The target is a GGDEF domain-containing protein from Alphaproteobacteria, and the sequence used here may be just one domain of it. The binding site is a largely hydrophobic stretch of beta sheet bordered by helices and loops.

Target sequence: MTHVLAHMEGLTTPSLIVLHLVNADDIRRRLGRNALDGVLIHVSSVIDTILEPTDVAGSLGGNDFGLIQLVSDLTLAQNKAKDLVQAIAAAPFQWQGKITPLETMAGVATLATTETPEAALIAADKDLISGPGFISGEDETP

The binder is a nanobody, which starts as: EVQLVESGGGVVQPGGSLRLSCVASRITFSLIIMAWYRQTPGNQRDWLATITPIFPPKYADSVKGRFTVSRDNAKNTVYLQMNSLRPEDTALYYCRDYVNDYWGQGTLVTVSS

Modelled complex:
């Protein structure tokens, strides 16, 4: 029993999920800075509803958010990322009586392959950028 | 091989304070995702707090507001500042490195009148 449990625990590792608010610039341009600030608070609250007790989440700046799952693997992280994107889309922000749709993308990385949270952040960001819906203004994909 | 060494445990009266340290033995090893746990005899280890390099620390409800985790990357050290200690805080306290899945040996904290 103890040997099996230790082996199963060795198959998991922390994972990082990065969320990017795709339409943040559009929201700021159309509705102003205060509306965008409200959106960021709203997205944070939606993320909080899905956290497990040991999950750690926070802002990464630049309209991005992060979540660390302490006991995870690539599949668990990918499923959580999908749940987060879906939950945010299902909870649109309302500003002065107008429904403001929210569009997010996510990328994930496990620490099993990156060894450091800084490297995992870079890897998760690359995973996010590689998604079919992402358009980079400065990094052109060949 | 990474070694984690906890220290700073001891005997303290209720309402007192202690600061625990968790030192990684290798200077090139990064303390990136670290957590504190505690264990009483016959029970599972209880998660207390997690510290990362990029997010605010997270705390279990039982210690929130009383315990503070911090880090000194230059010394490869994570700290647990424990204030307003109660008899139920008596336990063996462990640090855990989630990146390498290592545990320290523990440091004993006894809170008694």
């Amino acid at each position: 029993m103890t040997h099996v449990l230790a082996h199963m625990e060795g198959l998991t590792t922390p994972s990082l999920i990065v969320l990017h608010l795709v339409n943040a610039d559009d929201i700021r341009r159309r509705l102003g800075r205060n509306a965008l600030d409200g959106v960021l608070i709203h997205v944070s609250s939606v993320i909080d509803t899905i956290l497990e007790p040991t999950d750690v989440a926070g802002s990464l700046g630049g309209n991005d958010f992060g979540l660390i799952q302490l006991v995870s693997d690539l599949t668990l992280a990918q499923n959580k990322a999908k749940d987060l994107v879906q939950a945010i889309a299902a909870a649109p922000f309302q500003w002065q009586g107008k429904i403001t749709p929210l569009e997010t993308m996510a990328g994930v990385a496990t620490l099993a392959t990156t060894e450091t949270p800084e490297a995992a952040l870079i890897a998760a960001d690359k995973d996010l950028i590689s998604g079919p819906g992402f358009i980079s203004g400065e990094d052109e994909t060949p | 091989e990474v070694q984690l060494v906890e220290s700073g445990g001891g005997v303290v009266q209720p309402g007192g304070s202690l600061r625990l340290s968790c030192v990684a033995s290798r200077i090139t090893f990064s303390l990136i995702i670290m957590a504190w746990y505690r264990q009483t005899p016959g029970n599972q280890r209880d998660w207390l707090a997690t510290i990362t390099p990029i997010f605010p620390p997270k705390y279990a409800d039982s210690v929130k507001g009383r315990f503070t985790v911090s880090r000194d990357n230059a010394k490869n050290t994570v700290y647990l500042q424990m204030n307003s200690l109660r008899p139920e805080d008596t336990a063996l306290y462990y640090c855990r490195d989630y990146v390498n899945d290592y545990w320290g040996q523990g440091t004993l904290v006894t809170v008694s009148s």

All structures and outcomes here are computed, with each edit's effect judged from a predicted complex rather than measured. Residues are numbered sequentially along each chain, not by an antibody scheme. Each step edits the baseline, meaning the best binder so far.

At the start, the binder's CDR2 loop supplies much of the interface. Its Phe55 lies across the target's strands, Thr50 and Thr52 rest on nearby hydrophobic side chains, and Lys58 hydrogen-bonds to the target's backbone. Binder Ile33 in CDR1 and Tyr98 in CDR3 both meet target Pro14, while framework Trp47 sits against target Thr54.

The first step changes lysine 58 to glycine in CDR2 and valine 99 to tyrosine in CDR3, and the variant scores below the baseline. Lys58 bonds to the backbone of target Glu52, Pro53 and Asp55, whereas Val99 only grazes target Leu111. The variant cannot be placed reliably on the target. Losing the lysine's hydrogen bonds is a plausible cause, though the tyrosine may contribute.

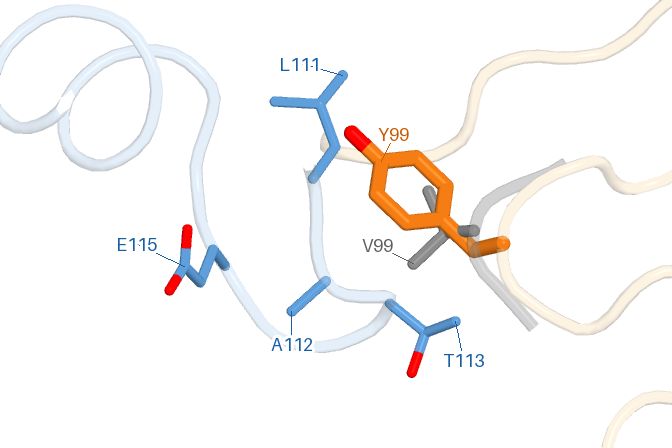
Valine 99 to tyrosine, with the old side chain in gray, the new one in orange, and target Leu111, Ala112, Thr113 and Glu115 in blue. Throughout, dashed lines are the polar contacts of just the one model drawn; the text counts only contacts that most of the models share.

Next come isoleucine 32 to tyrosine, proline 53 to glutamate, phenylalanine 55 to tyrosine and valine 99 to serine, which together rank worse. In the baseline, binder Pro53 rests on target Pro117, and Phe55 covers a patch that includes target Val56, Leu60 and Ile68. Every edit adds polarity, which may suit this greasy surface poorly, but there is no dependable structure to check.

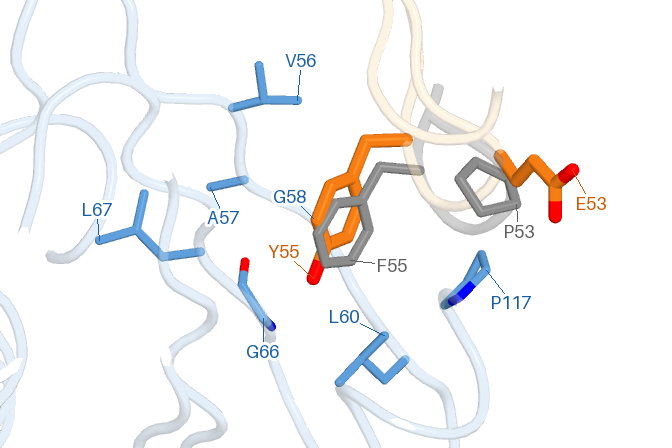
Phenylalanine 55 to tyrosine and proline 53 to glutamate, near target Val56, Leu60, Leu67 and Pro117.

Changing isoleucine 54 to leucine in CDR2 and valine 99 to leucine is predicted to improve binding. Ile54 only brushes target Leu60, but Leu54 settles against target Leu16, Pro117 and Leu121. Leu99 makes fuller contact with target Leu111 and reaches Pro14. Leucine branches farther from the backbone than isoleucine or valine, which probably puts its bulk within reach of these hydrophobic neighbors. Both edits enter the baseline and share the credit.

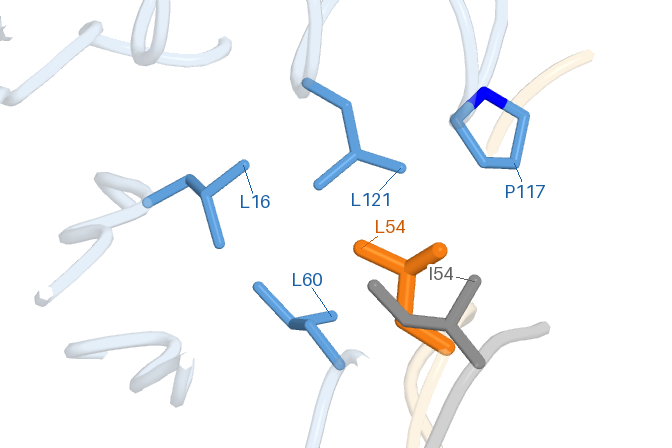
Isoleucine 54 to leucine, among target Leu16, Leu60, Pro117 and Leu121.

With serine 30 to valine in CDR1 and threonine 52 to phenylalanine in CDR2, the design ranks far worse. Ser30 hydrogen-bonds to the backbone of target Glu115, which a valine side chain cannot do. Thr52 fits against target Val56 and Ile68, where a ring may lack room. Both explanations are tentative because the variant's placement is uncertain.

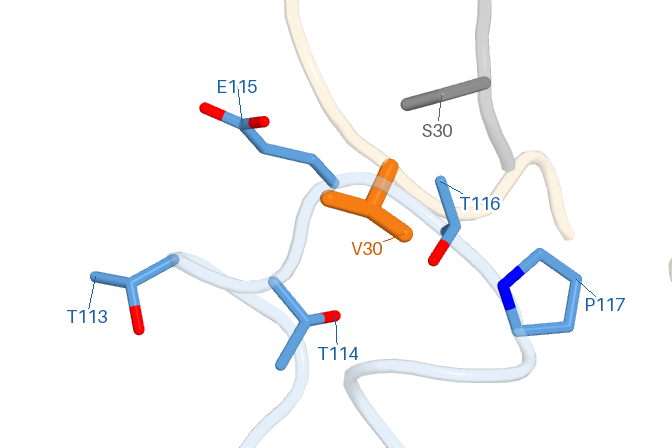
Serine 30 to valine, overlaid on the baseline complex beside target Thr113 through Pro117.

The next step combines isoleucine 33 to leucine, threonine 52 to isoleucine, tyrosine 98 to leucine and leucine 99 to tyrosine, and its predicted effect is strongly negative. The original residues collectively cover target Pro14, Val56, Ile68, Leu70 and Leu111. Their replacements are still largely hydrophobic, yet no convincing complex emerges. Shape may be the problem, though no single edit can be blamed.

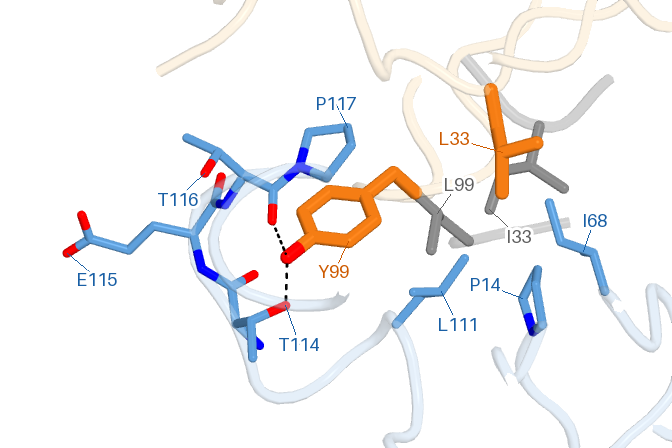
Leucine 99 to tyrosine and isoleucine 33 to leucine, with target Pro14, Ile68 and Leu111.

A lone edit in CDR1, isoleucine 32 to phenylalanine, scores above the baseline. Ile32 has no consistent partner, whereas Phe32 lies against target Leu111, Glu115, Thr116, Pro117 and Ala120, where a loop runs into a helix. Neighboring contacts adjust, with binder Ile33 trading target Leu111 for Ile68. The gain belongs to this edit, probably because the flat ring covers previously unused surface, and Phe32 is kept.

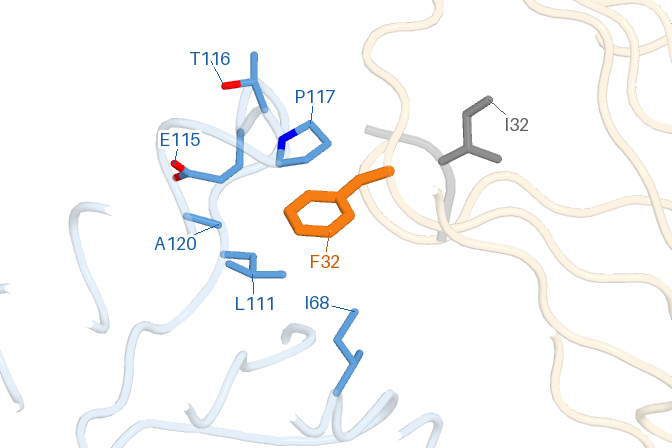
Isoleucine 32 to phenylalanine, beside target Leu111, Glu115, Thr116, Pro117 and Ala120.

Phenylalanine 32 to tryptophan, paired with leucine 54 to valine, scores far below the new baseline. Trp32 touches target Ile68, Leu111 and Pro117 but gives up Glu115, Thr116 and Ala120. Val54 loses the leucine's partners and merely skims target Leu60. The larger ring seems to sit differently, while valine appears too short to reach the helix.

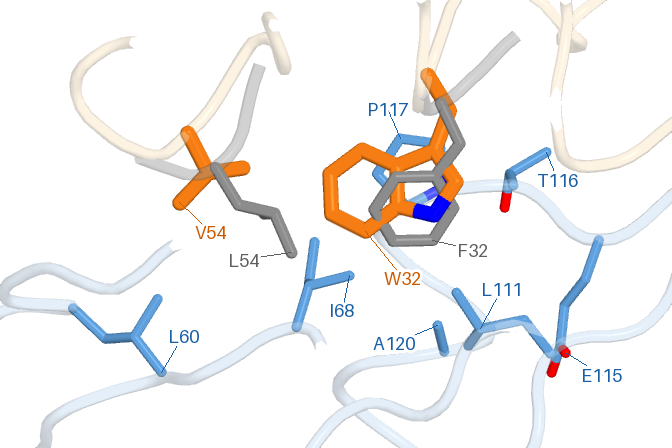
Phenylalanine 32 to tryptophan and leucine 54 to valine, with target Leu60, Ile68, Leu111 and Pro117.

Together, threonine 52 to isoleucine, proline 56 to glycine, tyrosine 98 to aspartate and leucine 99 to arginine are predicted to impair binding severely. Tyr98 and Leu99 cover target Pro14, Leu70, Leu111 and Thr113, where charged groups could be costly to bury. Binder Pro56 makes little contact, but glycine there may loosen CDR2. The variant's own contacts are too uncertain to separate these ideas.

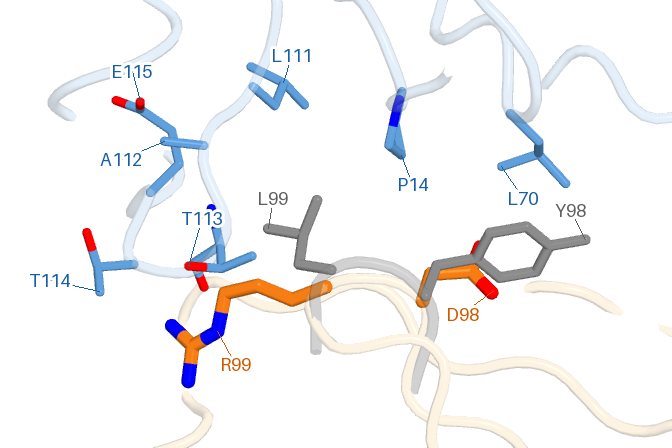
Leucine 99 to arginine and tyrosine 98 to aspartate, superimposed on the baseline complex near target Pro14, Leu70 and Leu111.

A step with phenylalanine 32 to serine and tyrosine 98 to valine ranks far worse. Ser32 holds none of the ring's contacts, and Val98 keeps target Pro14 but loses Leu70. Binder Leu54 and Phe55 also part from target Leu16. Shrinking both aromatic residues apparently loosens packing beyond the edited positions.

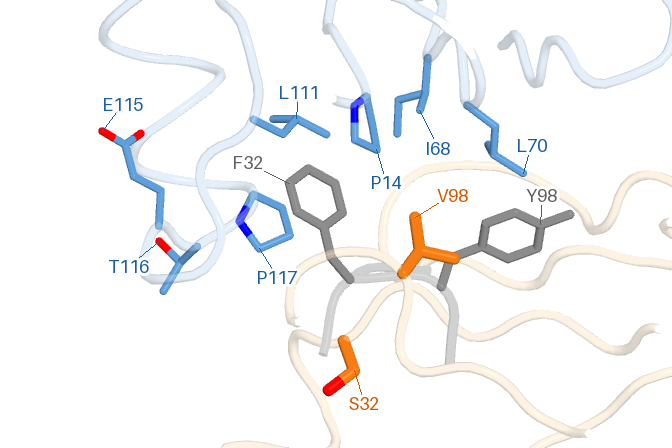
Phenylalanine 32 to serine and tyrosine 98 to valine, with target Pro14, Leu70, Leu111 and Pro117.

The predicted effect of threonine 50 to tyrosine with leucine 99 to tyrosine is strongly negative. Thr50 sits against target Val56 and Leu70, and Leu99 against target Pro14, Leu111 and Thr113. Large rings may crowd these occupied spaces, although the prediction offers no trustworthy arrangement to confirm it.

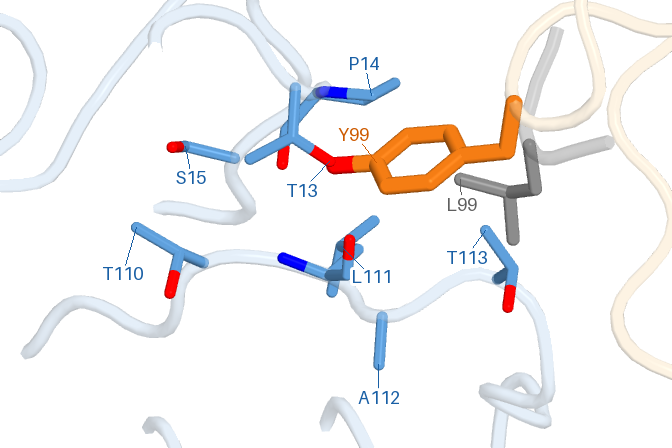
Leucine 99 to tyrosine, laid over the baseline complex near target Pro14, Leu111 and Thr113.

Editing threonine 50 to valine and proline 56 to threonine leaves the design far below the baseline. Val50 retains target Leu70 but loses Val56, and Thr56, like the proline, makes only glancing contact. Binder Tyr37 and Tyr98 gain hydrogen bonds to target Glu9, while binder Phe32, Ile33 and Trp47 each lose some packing. Valine is about the size of threonine, so the missing hydroxyl or the lost rigidity of proline may matter more than bulk. New hydrogen bonds do not guarantee a better design.

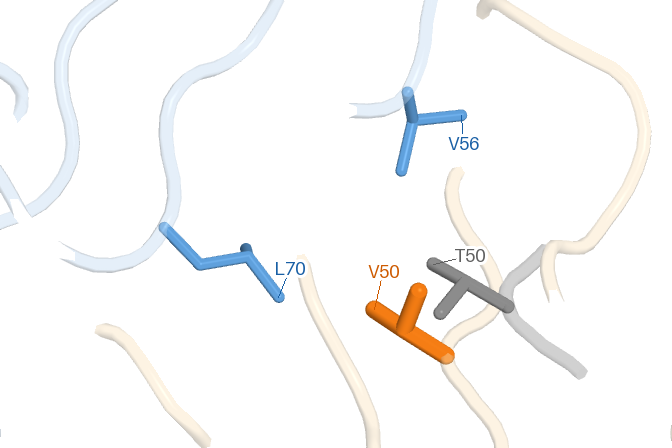
Threonine 50 to valine, next to target Val56 and Leu70.

Isoleucine 33 to aspartate and threonine 50 to aspartate are jointly predicted to impair binding greatly. Ile33 lies on target Pro14 and Ile68, and Thr50 on target Val56 and Leu70. The variant has no well-defined position on the target, probably because these nonpolar partners cannot compensate a carboxylate for the water it sheds.

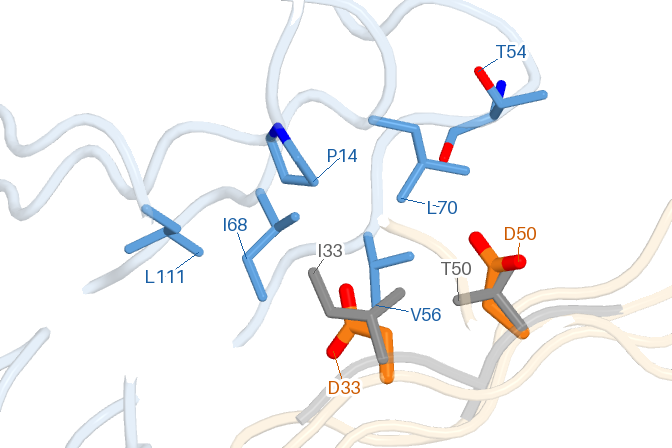
Isoleucine 33 to aspartate and threonine 50 to aspartate, overlaid on the baseline complex with target Pro14, Val56, Ile68 and Leu70.

With isoleucine 33 to leucine and tyrosine 98 to glutamate, the design ranks better. Leu33 keeps target Pro14 and Ile68 and adds Leu70. Glu98 releases target Pro14 but stays on Leu70, perhaps resting its methylene groups there while its charge remains exposed. Both edits are carried forward. Leu33 also belongs to an earlier combination that ranks far worse, a reminder that a group's outcome is not a verdict on each member.

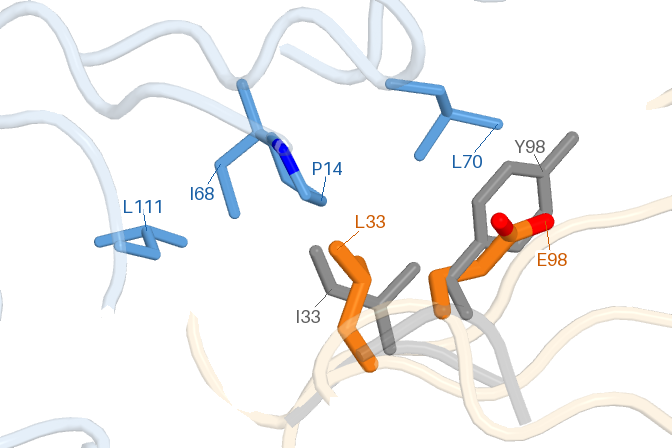
Isoleucine 33 to leucine and tyrosine 98 to glutamate, among target Pro14, Ile68, Leu70 and Leu111.

Changing phenylalanine 55 to tryptophan and lysine 58 to leucine has a strongly negative predicted effect. Phe55 lies over target Gly58 and Gly66, between Val56, Leu60 and Ile68, in a space that tryptophan may overfill. Leucine cannot replace the lysine's hydrogen bonds to the target's backbone. Either edit could be responsible, and the new contacts cannot be read reliably.

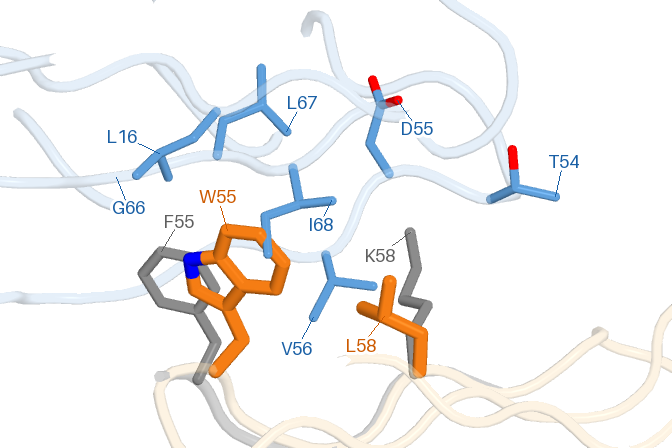
Phenylalanine 55 to tryptophan and lysine 58 to leucine, superimposed on the baseline complex with target Leu16, Asp55, Val56 and Ile68.

Another step makes the edits phenylalanine 32 to leucine, leucine 33 to arginine, phenylalanine 55 to glycine and asparagine 100 to aspartate, and it ranks far worse. Glycine removes the side chain covering the target's strands, and arginine brings charge to a position facing target Pro14, Ile68 and Leu70. The Phe32 ring also goes, and Asn100, beside target Thr113, turns acidic. No credible complex results, and several of these changes probably contribute.

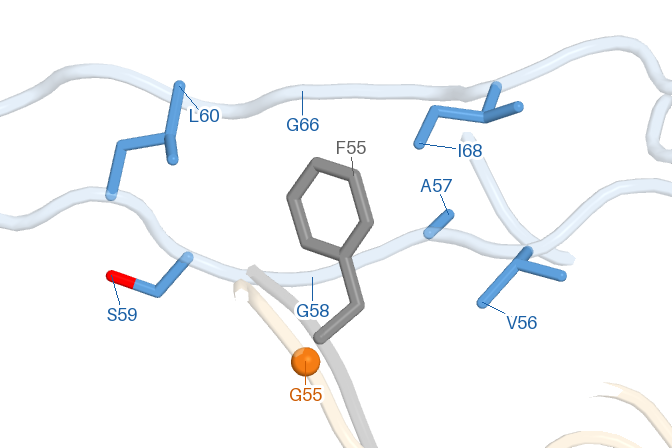
Phenylalanine 55 to glycine, laid over the baseline complex with target Val56, Gly58, Leu60, Gly66 and Ile68.

The combination of serine 30 to aspartate, proline 53 to serine, phenylalanine 55 to leucine and aspartate 101 to glycine scores above the baseline. Leu55 keeps the phenylalanine's partners except target Leu16, so an aromatic ring appears dispensable here. Ser53 still meets target Pro117, Asp30 lightly touches target Glu115 through Pro117, and binder position 101 has no consistent contact before or after. Elsewhere, binder Arg96 and Trp103 gain contacts with target His7 and Met8, respectively. That added surface may explain the gain, but the contacts do not show which edit causes it. All four edits are kept.

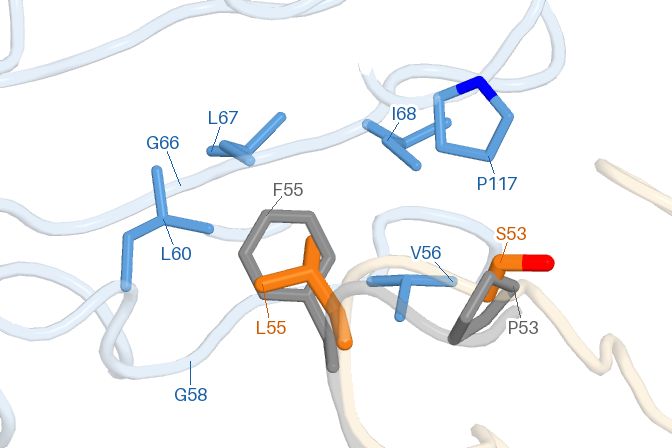
Phenylalanine 55 to leucine and proline 53 to serine, with target Val56, Leu60, Ile68 and Pro117.

This baseline is the best design overall. It ranks far better than the start and has a confidently predicted interface. It carries Asp30, Phe32, Leu33, Ser53, Leu54, Leu55, Glu98, Leu99 and Gly101.

Final sequence: EVQLVESGGGVVQPGGSLRLSCVASRITFDLFLMAWYRQTPGNQRDWLATITSLLPPKYADSVKGRFTVSRDNAKNTVYLQMNSLRPEDTALYYCRDELNGYWGQGTLVTVSS

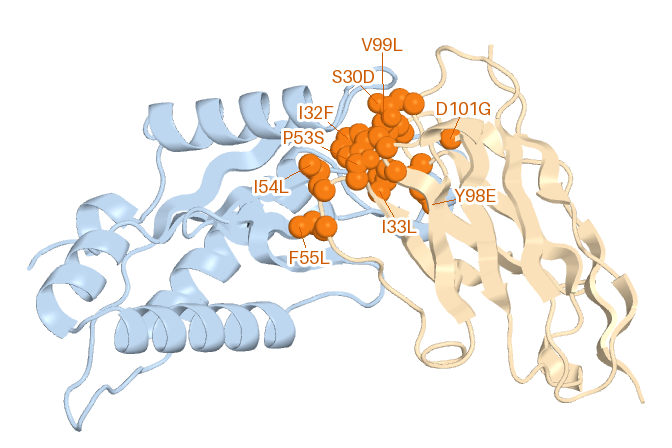
The whole final complex, with the target in pale blue, the binder in pale orange, and side chains that differ from the start as orange spheres.

Against this target, the predictions favor closely fitted hydrophobic side chains. Phenylalanine at binder position 32, against target Leu111, Pro117 and Ala120, has the clearest support because it is tested alone. Leucines are favored, always alongside other edits, at binder positions 33 (against target Pro14, Ile68 and Leu70), 54 (target Leu16, Pro117 and Leu121) and 99 (target Leu111). Binder position 55 covers the strands with leucine or phenylalanine, while positions 50 and 52 fare best as threonine among the combinations tried.

Around that core, the favored design uses polar groups that have partners. Binder Lys58 bonds to the backbone of target Pro53 and Asp55, and binder Tyr37, Arg96 and Glu98 bond to target His7. The predictions disfavor binders with charge at 33, 50 or 99, tryptophan at 32 or 55, aromatic rings at 50, 52 or 99, small residues at 32, 54 or 55, or no lysine at 58. These warnings all come from combined edits, so each is a reason for caution rather than a firm rule.